A methionine on a strand of the target, a bacterial nuclear transport factor 2 family protein, lay at the center of this binding site. A tryptophan, a phenylalanine and prolines extended the nonpolar surface around it, and acidic loops formed the rim.

Target sequence: MEISTDPGREVFEAIDLPQNGAIGDEPAAIAQALYGTQEFIEGNYTEESLFVGMDPTQAVLLFTRLGLADDSVRGIRYRLEFVPYEGEQWELVWAGQQFMCWPGRGHENWETELCY

Starting minibinder, 73 residues: QFHIKISNAVKAFLRLLARNFGIPLEEVEEMLEYFVEYGKTPEEMRKELGGYDPRFVEQLYKAVQRQKKEEAQ

The two are predicted to dock like this:
Amino acid sequence: MEISTDPGREVFEAIDLPQNGAIGDEPAAIAQALYGTQEFIEGNYTEESLFVGMDPTQAVLLFTRLGLADDSVRGIRYRLEFVPYEGEQWELVWAGQQFMCWPGRGHENWETELCY
Amino acid sequence: QFHIKISNAVKAFLRLLARNFGIPLEEVEEMLEYFVEYGKTPEEMRKELGGYDPRFVEQLYKAVQRQKKEEAQ
Repeated sequence: MEISTDPGREVFEAIDLPQNGAIGDEPAAIAQALYGTQEFIEGNYTEESLFVGMDPTQAVLLFTRLGLADDSVRGIRYRLEFVPYEGEQWELVWAGQQFMCWPGRGHENWETELCY
Repeated sequence: QFHIKISNAVKAFLRLLARNFGIPLEEVEEMLEYFVEYGKTPEEMRKELGGYDPRFVEQLYKAVQRQKKEEAQ
């Protein structure tokens, strides 16, 4: 599996950061806790974390949810930036999202435009 | 045998690197300590770590440079 190229902040819709809970030992665990499902979703639902930027000063993660139970939205993909935080931890410092729509409900690629 | 104390920031990054490439953390830490101590060039690292994913080797080199910078302070 190839490491994906970072799409960049500019192709995501920036979203507000949570007031709490944005610090932890692992970026992927932070992402799952903040944006992952808390419920069982029947069918072909998946969550995937993929690093698209990694160096000692920053980690950039794409967190992808596919197979949503929503009538129009098939997937939500988050671009999340983390920086080192004390105690061998990471802190989320930027977040953005994209959508992928079910067939007939809008764009079938990753875009910021809403599905219908 | 002298062991380098890996800084917290570098250690956090090594855990990320180890998980992302499926390499045991102890193994990654040992590689870091070795290359910090022996001052290898990127080319020498790639040669010695020829069995590893080149992207892993590149990221490990960045960690080595960061650790050396912190030790110089």

Every structure and outcome here was a prediction, with no affinity measurement behind it.

Helix 1 of the binder laid A12, F13, L16 and L17 across the target's M54 and W90 patch, while its R15 and R19 paired with target E88 and E26, respectively. Helix 4 met target M54 and P56. Each round edited the incumbent, the best design so far.

Round 1 made two edits in helix 1, K to R at position 11 and L to M at position 16. K11 had rested against target E88, and L16 against target P27, F51, M54 and W90. The pair was predicted to be harmful. R11 added a salt bridge to E88, and M16 kept the leucine's partners while reaching target A59. The added contacts did not explain the loss, although a flexible methionine may have cost more to hold in place.

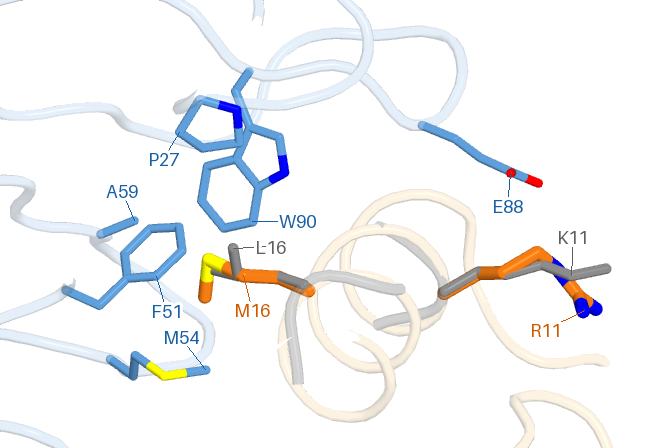
K to R at position 11 and L to M at position 16 near target F51, M54, E88 and W90, with old side chains gray, new ones orange and target residues blue. In every panel, a dashed line is a polar contact in that particular model; only those that persist from model to model count as bonds in the text.

Round 2 changed F to Y at position 13 and L to F at position 17. F13 had covered target M54, D55, P56 and W90, and L17 had touched M54. Together the edits were predicted to be harmful. Y13 lost W90, F17 stayed on M54, and binder F21 picked up target M1. The hydroxyl may have suited the nonpolar patch poorly, or the larger residue at 17 may have shifted the helix.

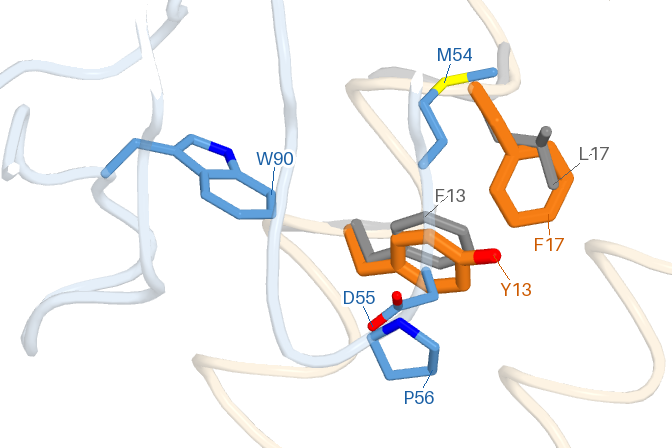
F to Y at position 13 and L to F at position 17, with target M54, D55, P56 and W90.

Round 3 combined L to W at position 16, R to N at position 19 and R to W at position 55. L16 had occupied the nonpolar patch, R19 had formed a salt bridge with target E26, and R55 in helix 4 had grazed target I3. This set was predicted to be very harmful. No reliable binding pose emerged, so new contacts could not be read. Crowding by the indole at 16 and loss of a charge pair were both plausible causes.

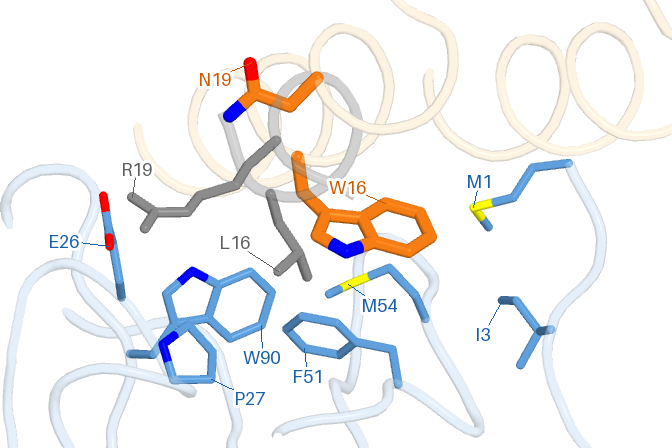
L to W at position 16 and R to N at position 19, with target E26, P27, F51, M54 and W90.

Round 4 changed N to Q at position 20 in helix 1 and R to Q at position 66 in helix 4. N20 had leaned on target M54, and R66 on target P56. The edits were predicted to be helpful, and both passed into a new incumbent. Q20 only brushed target F51 and M54, Q66 kept P56, and binder L16 lost target P27. These thinner contacts offered no clear reason for the gain, and neither edit could be credited alone.

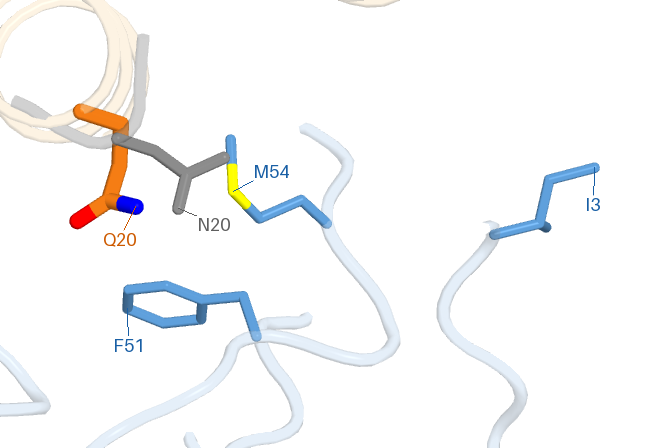
N to Q at position 20, with target I3, F51 and M54.

Round 5 tested F to I at position 13, where the ring had spanned target M54, D55, P56 and W90. This single edit was predicted to be severely harmful. I13 reached the same partners, but contacts shifted around it. Binder N8, L16 and L17 gained target G87, P27 and M54, respectively, while binder A9 left target P84, K62 left P56, and Q59 lost its hydrogen bond to the M54 backbone. A smaller, branched side chain probably could not replace the ring's broad face without reseating both helices.

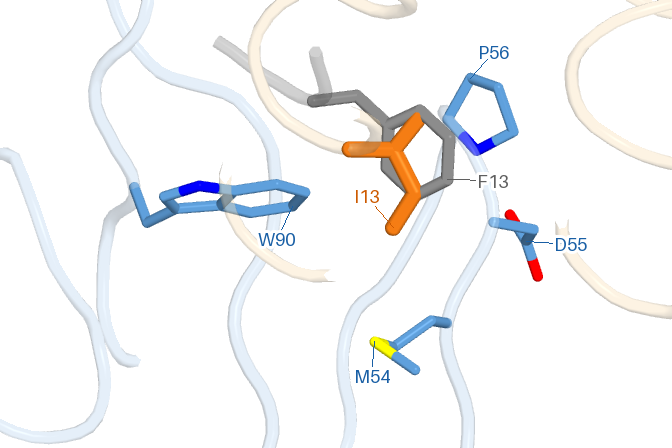
F to I at position 13, with target M54, D55, P56 and W90.

Round 6 changed N to F at position 8, a helix 1 residue that had lain against target E88. The edit was predicted to be harmless but no improvement, and it was not kept. F8 lay instead on target P84, Y85 and E86. Binder K11 and R15 gained salt bridges to target E88 and D25, respectively, and binder F21 met target M1. Extra contact along this rim apparently added little.

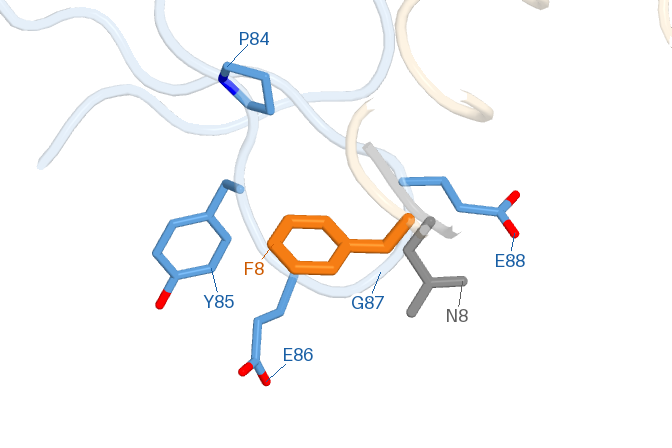
N to F at position 8, with the target stretch from P84 to E88.

Round 7 brought A to Y at position 12, R to H at position 15 and L to V at position 16. A12 had nestled against target E88 and W90, R15 had held E88 by a salt bridge and a backbone hydrogen bond, and L16 had met target F51, M54 and W90. The prediction was that the trio would be very harmful. The variant could not be placed with confidence. Tyrosine may have been too large for the alanine's space, and histidine and valine too short to reach the old partners.

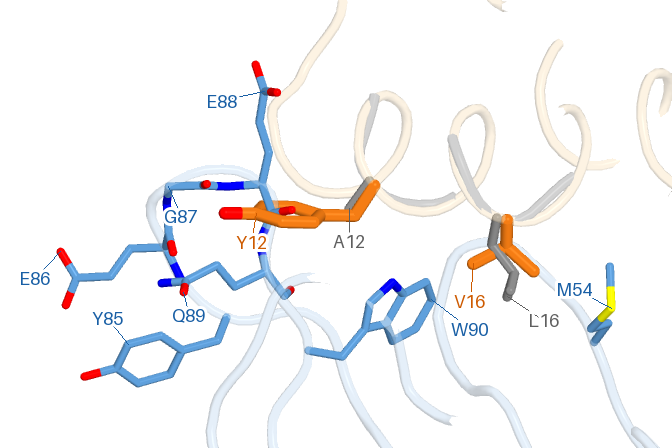
A to Y at position 12 and L to V at position 16, overlaid on the incumbent's pose, with target M54, E88 and W90.

Round 8 changed K to Q at position 11 and R to M at position 15. Both old residues had touched target E88, with R15 supplying the salt bridge and hydrogen bond. These edits were predicted to be harmful. Q11 still lay against E88, but M15 hardly reached it. Removing two positive charges beside an acidic loop was the likely cost.

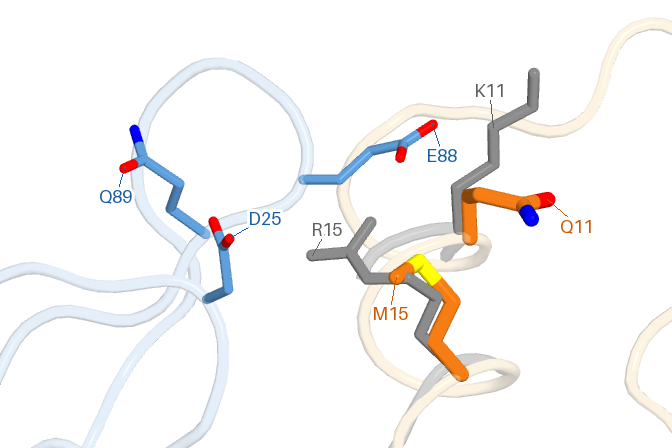
K to Q at position 11 and R to M at position 15, with target D25, E88 and Q89.

Round 9 tried N to P at position 8, where asparagine had contacted target E88. Proline was predicted to be helpful and joined the incumbent. P8 only skimmed E88, so direct contact did not account for the gain. Proline often suits the first turn of a helix, and its rigid backbone may have steadied this end of helix 1.

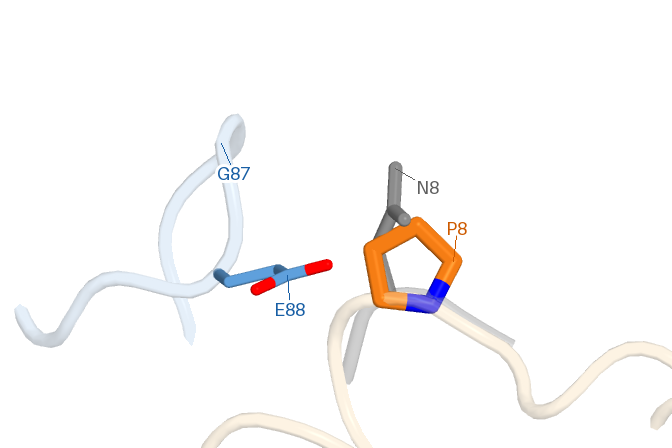
N to P at position 8, with target G87 and E88.

Round 10 combined K to R at position 11, K to R at position 47 and R to Q at position 55. K11 had touched target E88, R55 had touched target I3, and K47 in helix 3 had no lasting partner on the target. The set was predicted to be neutral, and the incumbent stood. R11 formed a salt bridge with E88, R47 stayed clear, and Q55 hydrogen bonded to the backbone of target E2 and I3. Binder Q20 and F21 also engaged that terminal segment, whose likely mobility may have limited the benefit.

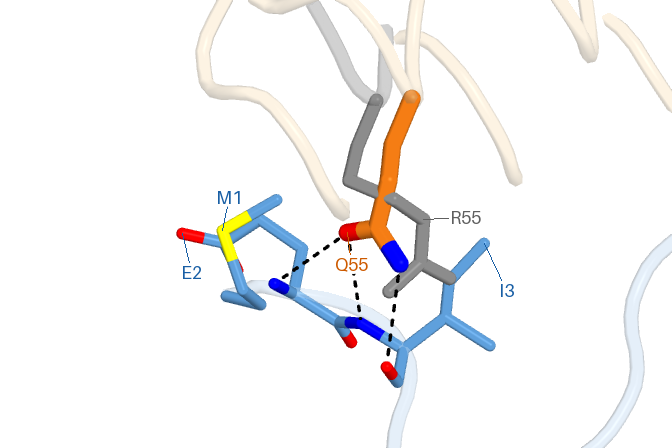
R to Q at position 55, with target M1, E2 and I3.

Round 11 changed A to Q at position 9, A to D at position 12 and L to P at position 17. A9 had sat on target P84, A12 on target E88 and W90, and L17 had lightly touched target M54. The combination was predicted to be highly harmful, and it left no trustworthy pose. Aspartate could have repelled E88, and a proline this far into helix 1 could have broken it.

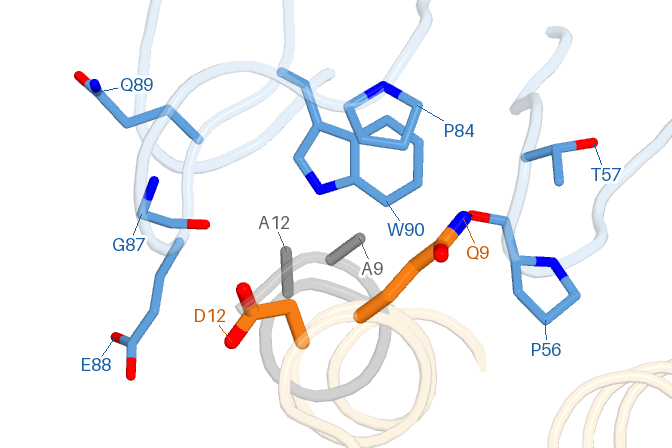
A to Q at position 9 and A to D at position 12, with target P84, E88 and W90.

Round 12 isolated R to K at position 15. The arginine had formed a salt bridge with target E88 and hydrogen bonds to the backbone of target D25 and E88. Lysine was predicted to be harmless, though it was not adopted. K15 kept the salt bridge and lost the backbone bonds, suggesting that charge mattered most here.

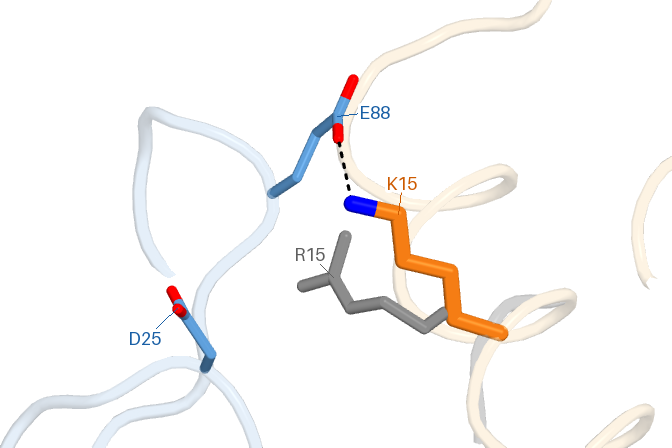
R to K at position 15, with target D25 and E88.

Round 13 combined K to R at position 47, R to Q at position 55 and Q to L at position 59. K47 had been off the interface, R55 had leaned on target I3, and Q59 in helix 4 had touched target M54 and hydrogen bonded to its backbone. Predicted to be helpful as a set, all three edits entered the incumbent. R47 remained clear of the target, Q55 added a hydrogen bond to the I3 backbone, and binder Q20 also reached I3. L59 gave up the hydrogen bond but stayed on M54. Comparison with round 10 pointed toward leucine as a good nonpolar partner for methionine, but that round also edited position 11, so the effect was not isolated.

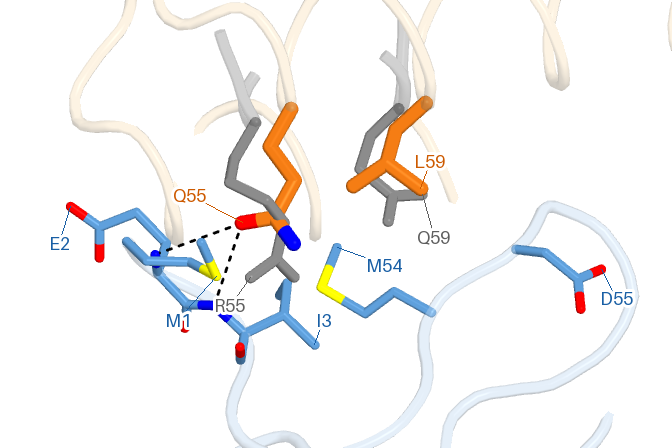
R to Q at position 55 and Q to L at position 59, with target E2, I3, M54 and D55.

Round 14 changed A to W at position 63, a helix 4 residue that had just grazed target P56. The edit was predicted to be strongly harmful. W63 pressed on target D55 and P56, while binder L16 gained target P27 and binder F21 gained target I3. The bulky ring may have wedged into too small a space, although the contacts alone did not show why it failed.

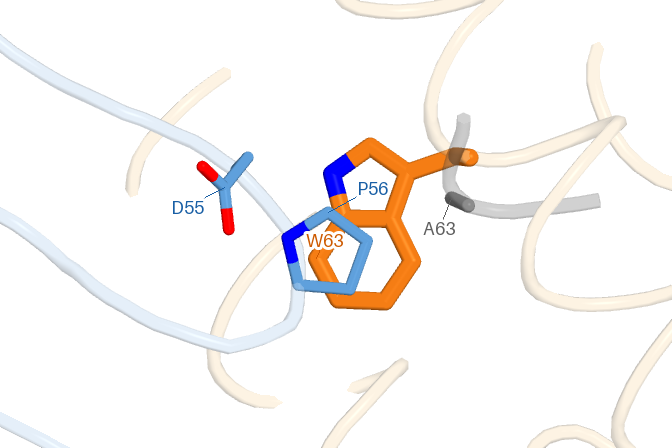
A to W at position 63, with target D55 and P56.

Round 15 brought R to F at position 15, Q to D at position 20 and L to M at position 59. R15 had held target D25 and E88, Q20 had touched target I3 and M54, and L59 had lain on M54. These were predicted to be very harmful together. F15 traded its polar bonds for contact with target E26, D20 scarcely met M54, M59 stayed on M54, and binder F13 lost target W90. Losing a positive charge and adding a negative one probably suited this acidic target poorly.

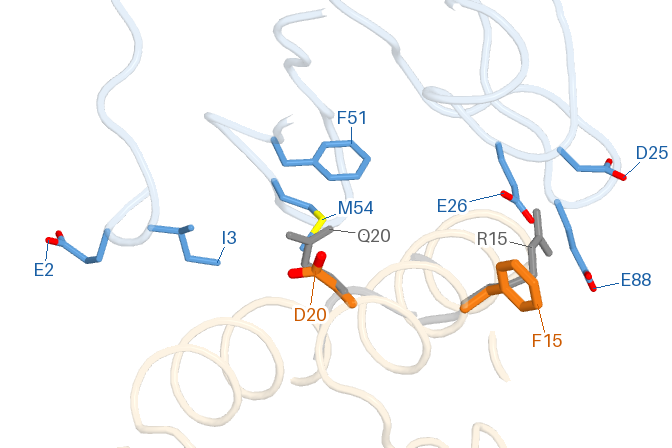
R to F at position 15 and Q to D at position 20, with target I3, D25, E26, M54 and E88.

Round 16 tested Q to E at position 66, which had rested on target P56. The edit was predicted to make no real difference and was set aside. E66 kept the contact, as arginine and glutamine had, so the carbon stem probably mattered more than the charge at its tip.

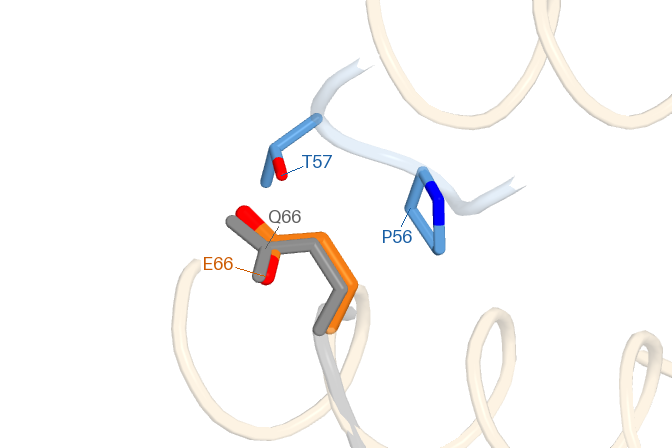
Q to E at position 66, with target P56 and T57.

Round 17 changed A to K at position 9, R to K at position 15 and E to Y at position 37. A9 had touched target P84, R15 had bonded to target D25 and E88, and E37 in helix 2 had no stable target contact. The set was predicted to be harmless, without displacing the incumbent. K9 kept P84, K15 kept the E88 salt bridge, Y37 stayed off the interface, and binder L16 regained target P27. The preserved charge pair again seemed sufficient.

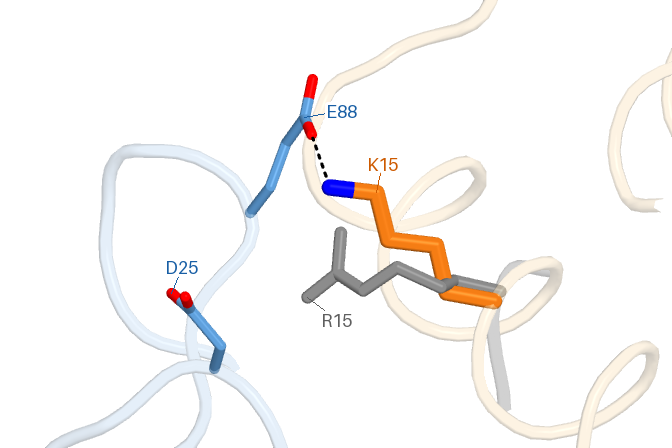
R to K at position 15, beside target D25 and E88.

Round 18 paired A to K at position 9 and R to K at position 15 with E to M at position 71. A9 and R15 had the same partners as before, and E71 in helix 4 had no persistent one on the target. Again the prediction was neutral, and nothing was carried forward. The lysines and L16 repeated their round 17 contacts, while M71 found none, presumably lying too far from the site to matter.

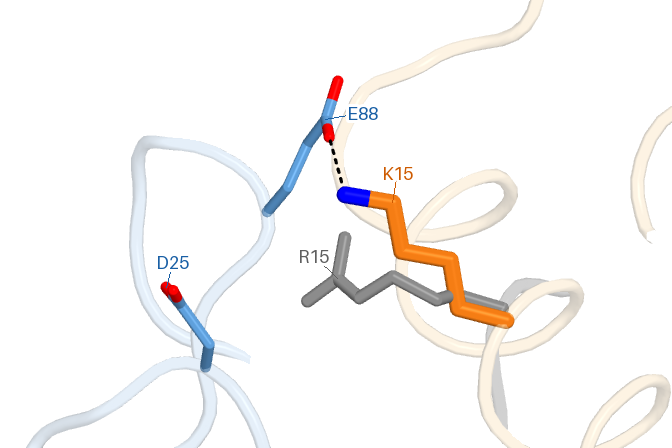
Target D25 and E88 with the edit of R to K at position 15.

The best design was the incumbent from round 13, predicted to be far better than the start. It carried P8, Q20, R47, Q55, L59 and Q66.

Final sequence: QFHIKISPAVKAFLRLLARQFGIPLEEVEEMLEYFVEYGKTPEEMRRELGGYDPQFVELLYKAVQQQKKEEAQ

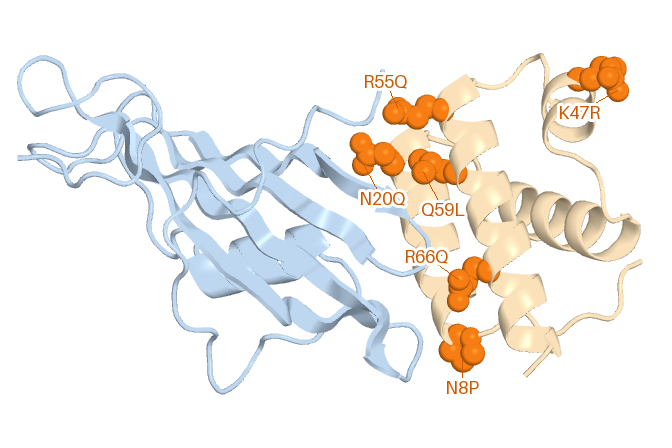
The whole final complex, with the target pale blue, the binder pale orange and side chains that differ from the start as orange spheres.

Overall, the predictions favored a binder whose helix 1 covered target M54 and W90 with a small A12, an aromatic F13 and leucines at 16 and 17, though only position 13 among these was edited alone. They favored arginine or lysine at 15 for target E88, and the best design retained R19 opposite target E26. Proline was preferred at 8. Glutamines at 20 and 55 near target I3 and leucine at 59 on M54 belonged to favorable combinations, while positions 9 and 66 tolerated some variety. The predictions argued against isoleucine at 13 and tryptophan at 63, and against combinations that replaced L16, enlarged A12, removed the charge at 15, or put aspartate or a mid-helix proline against the nonpolar patch.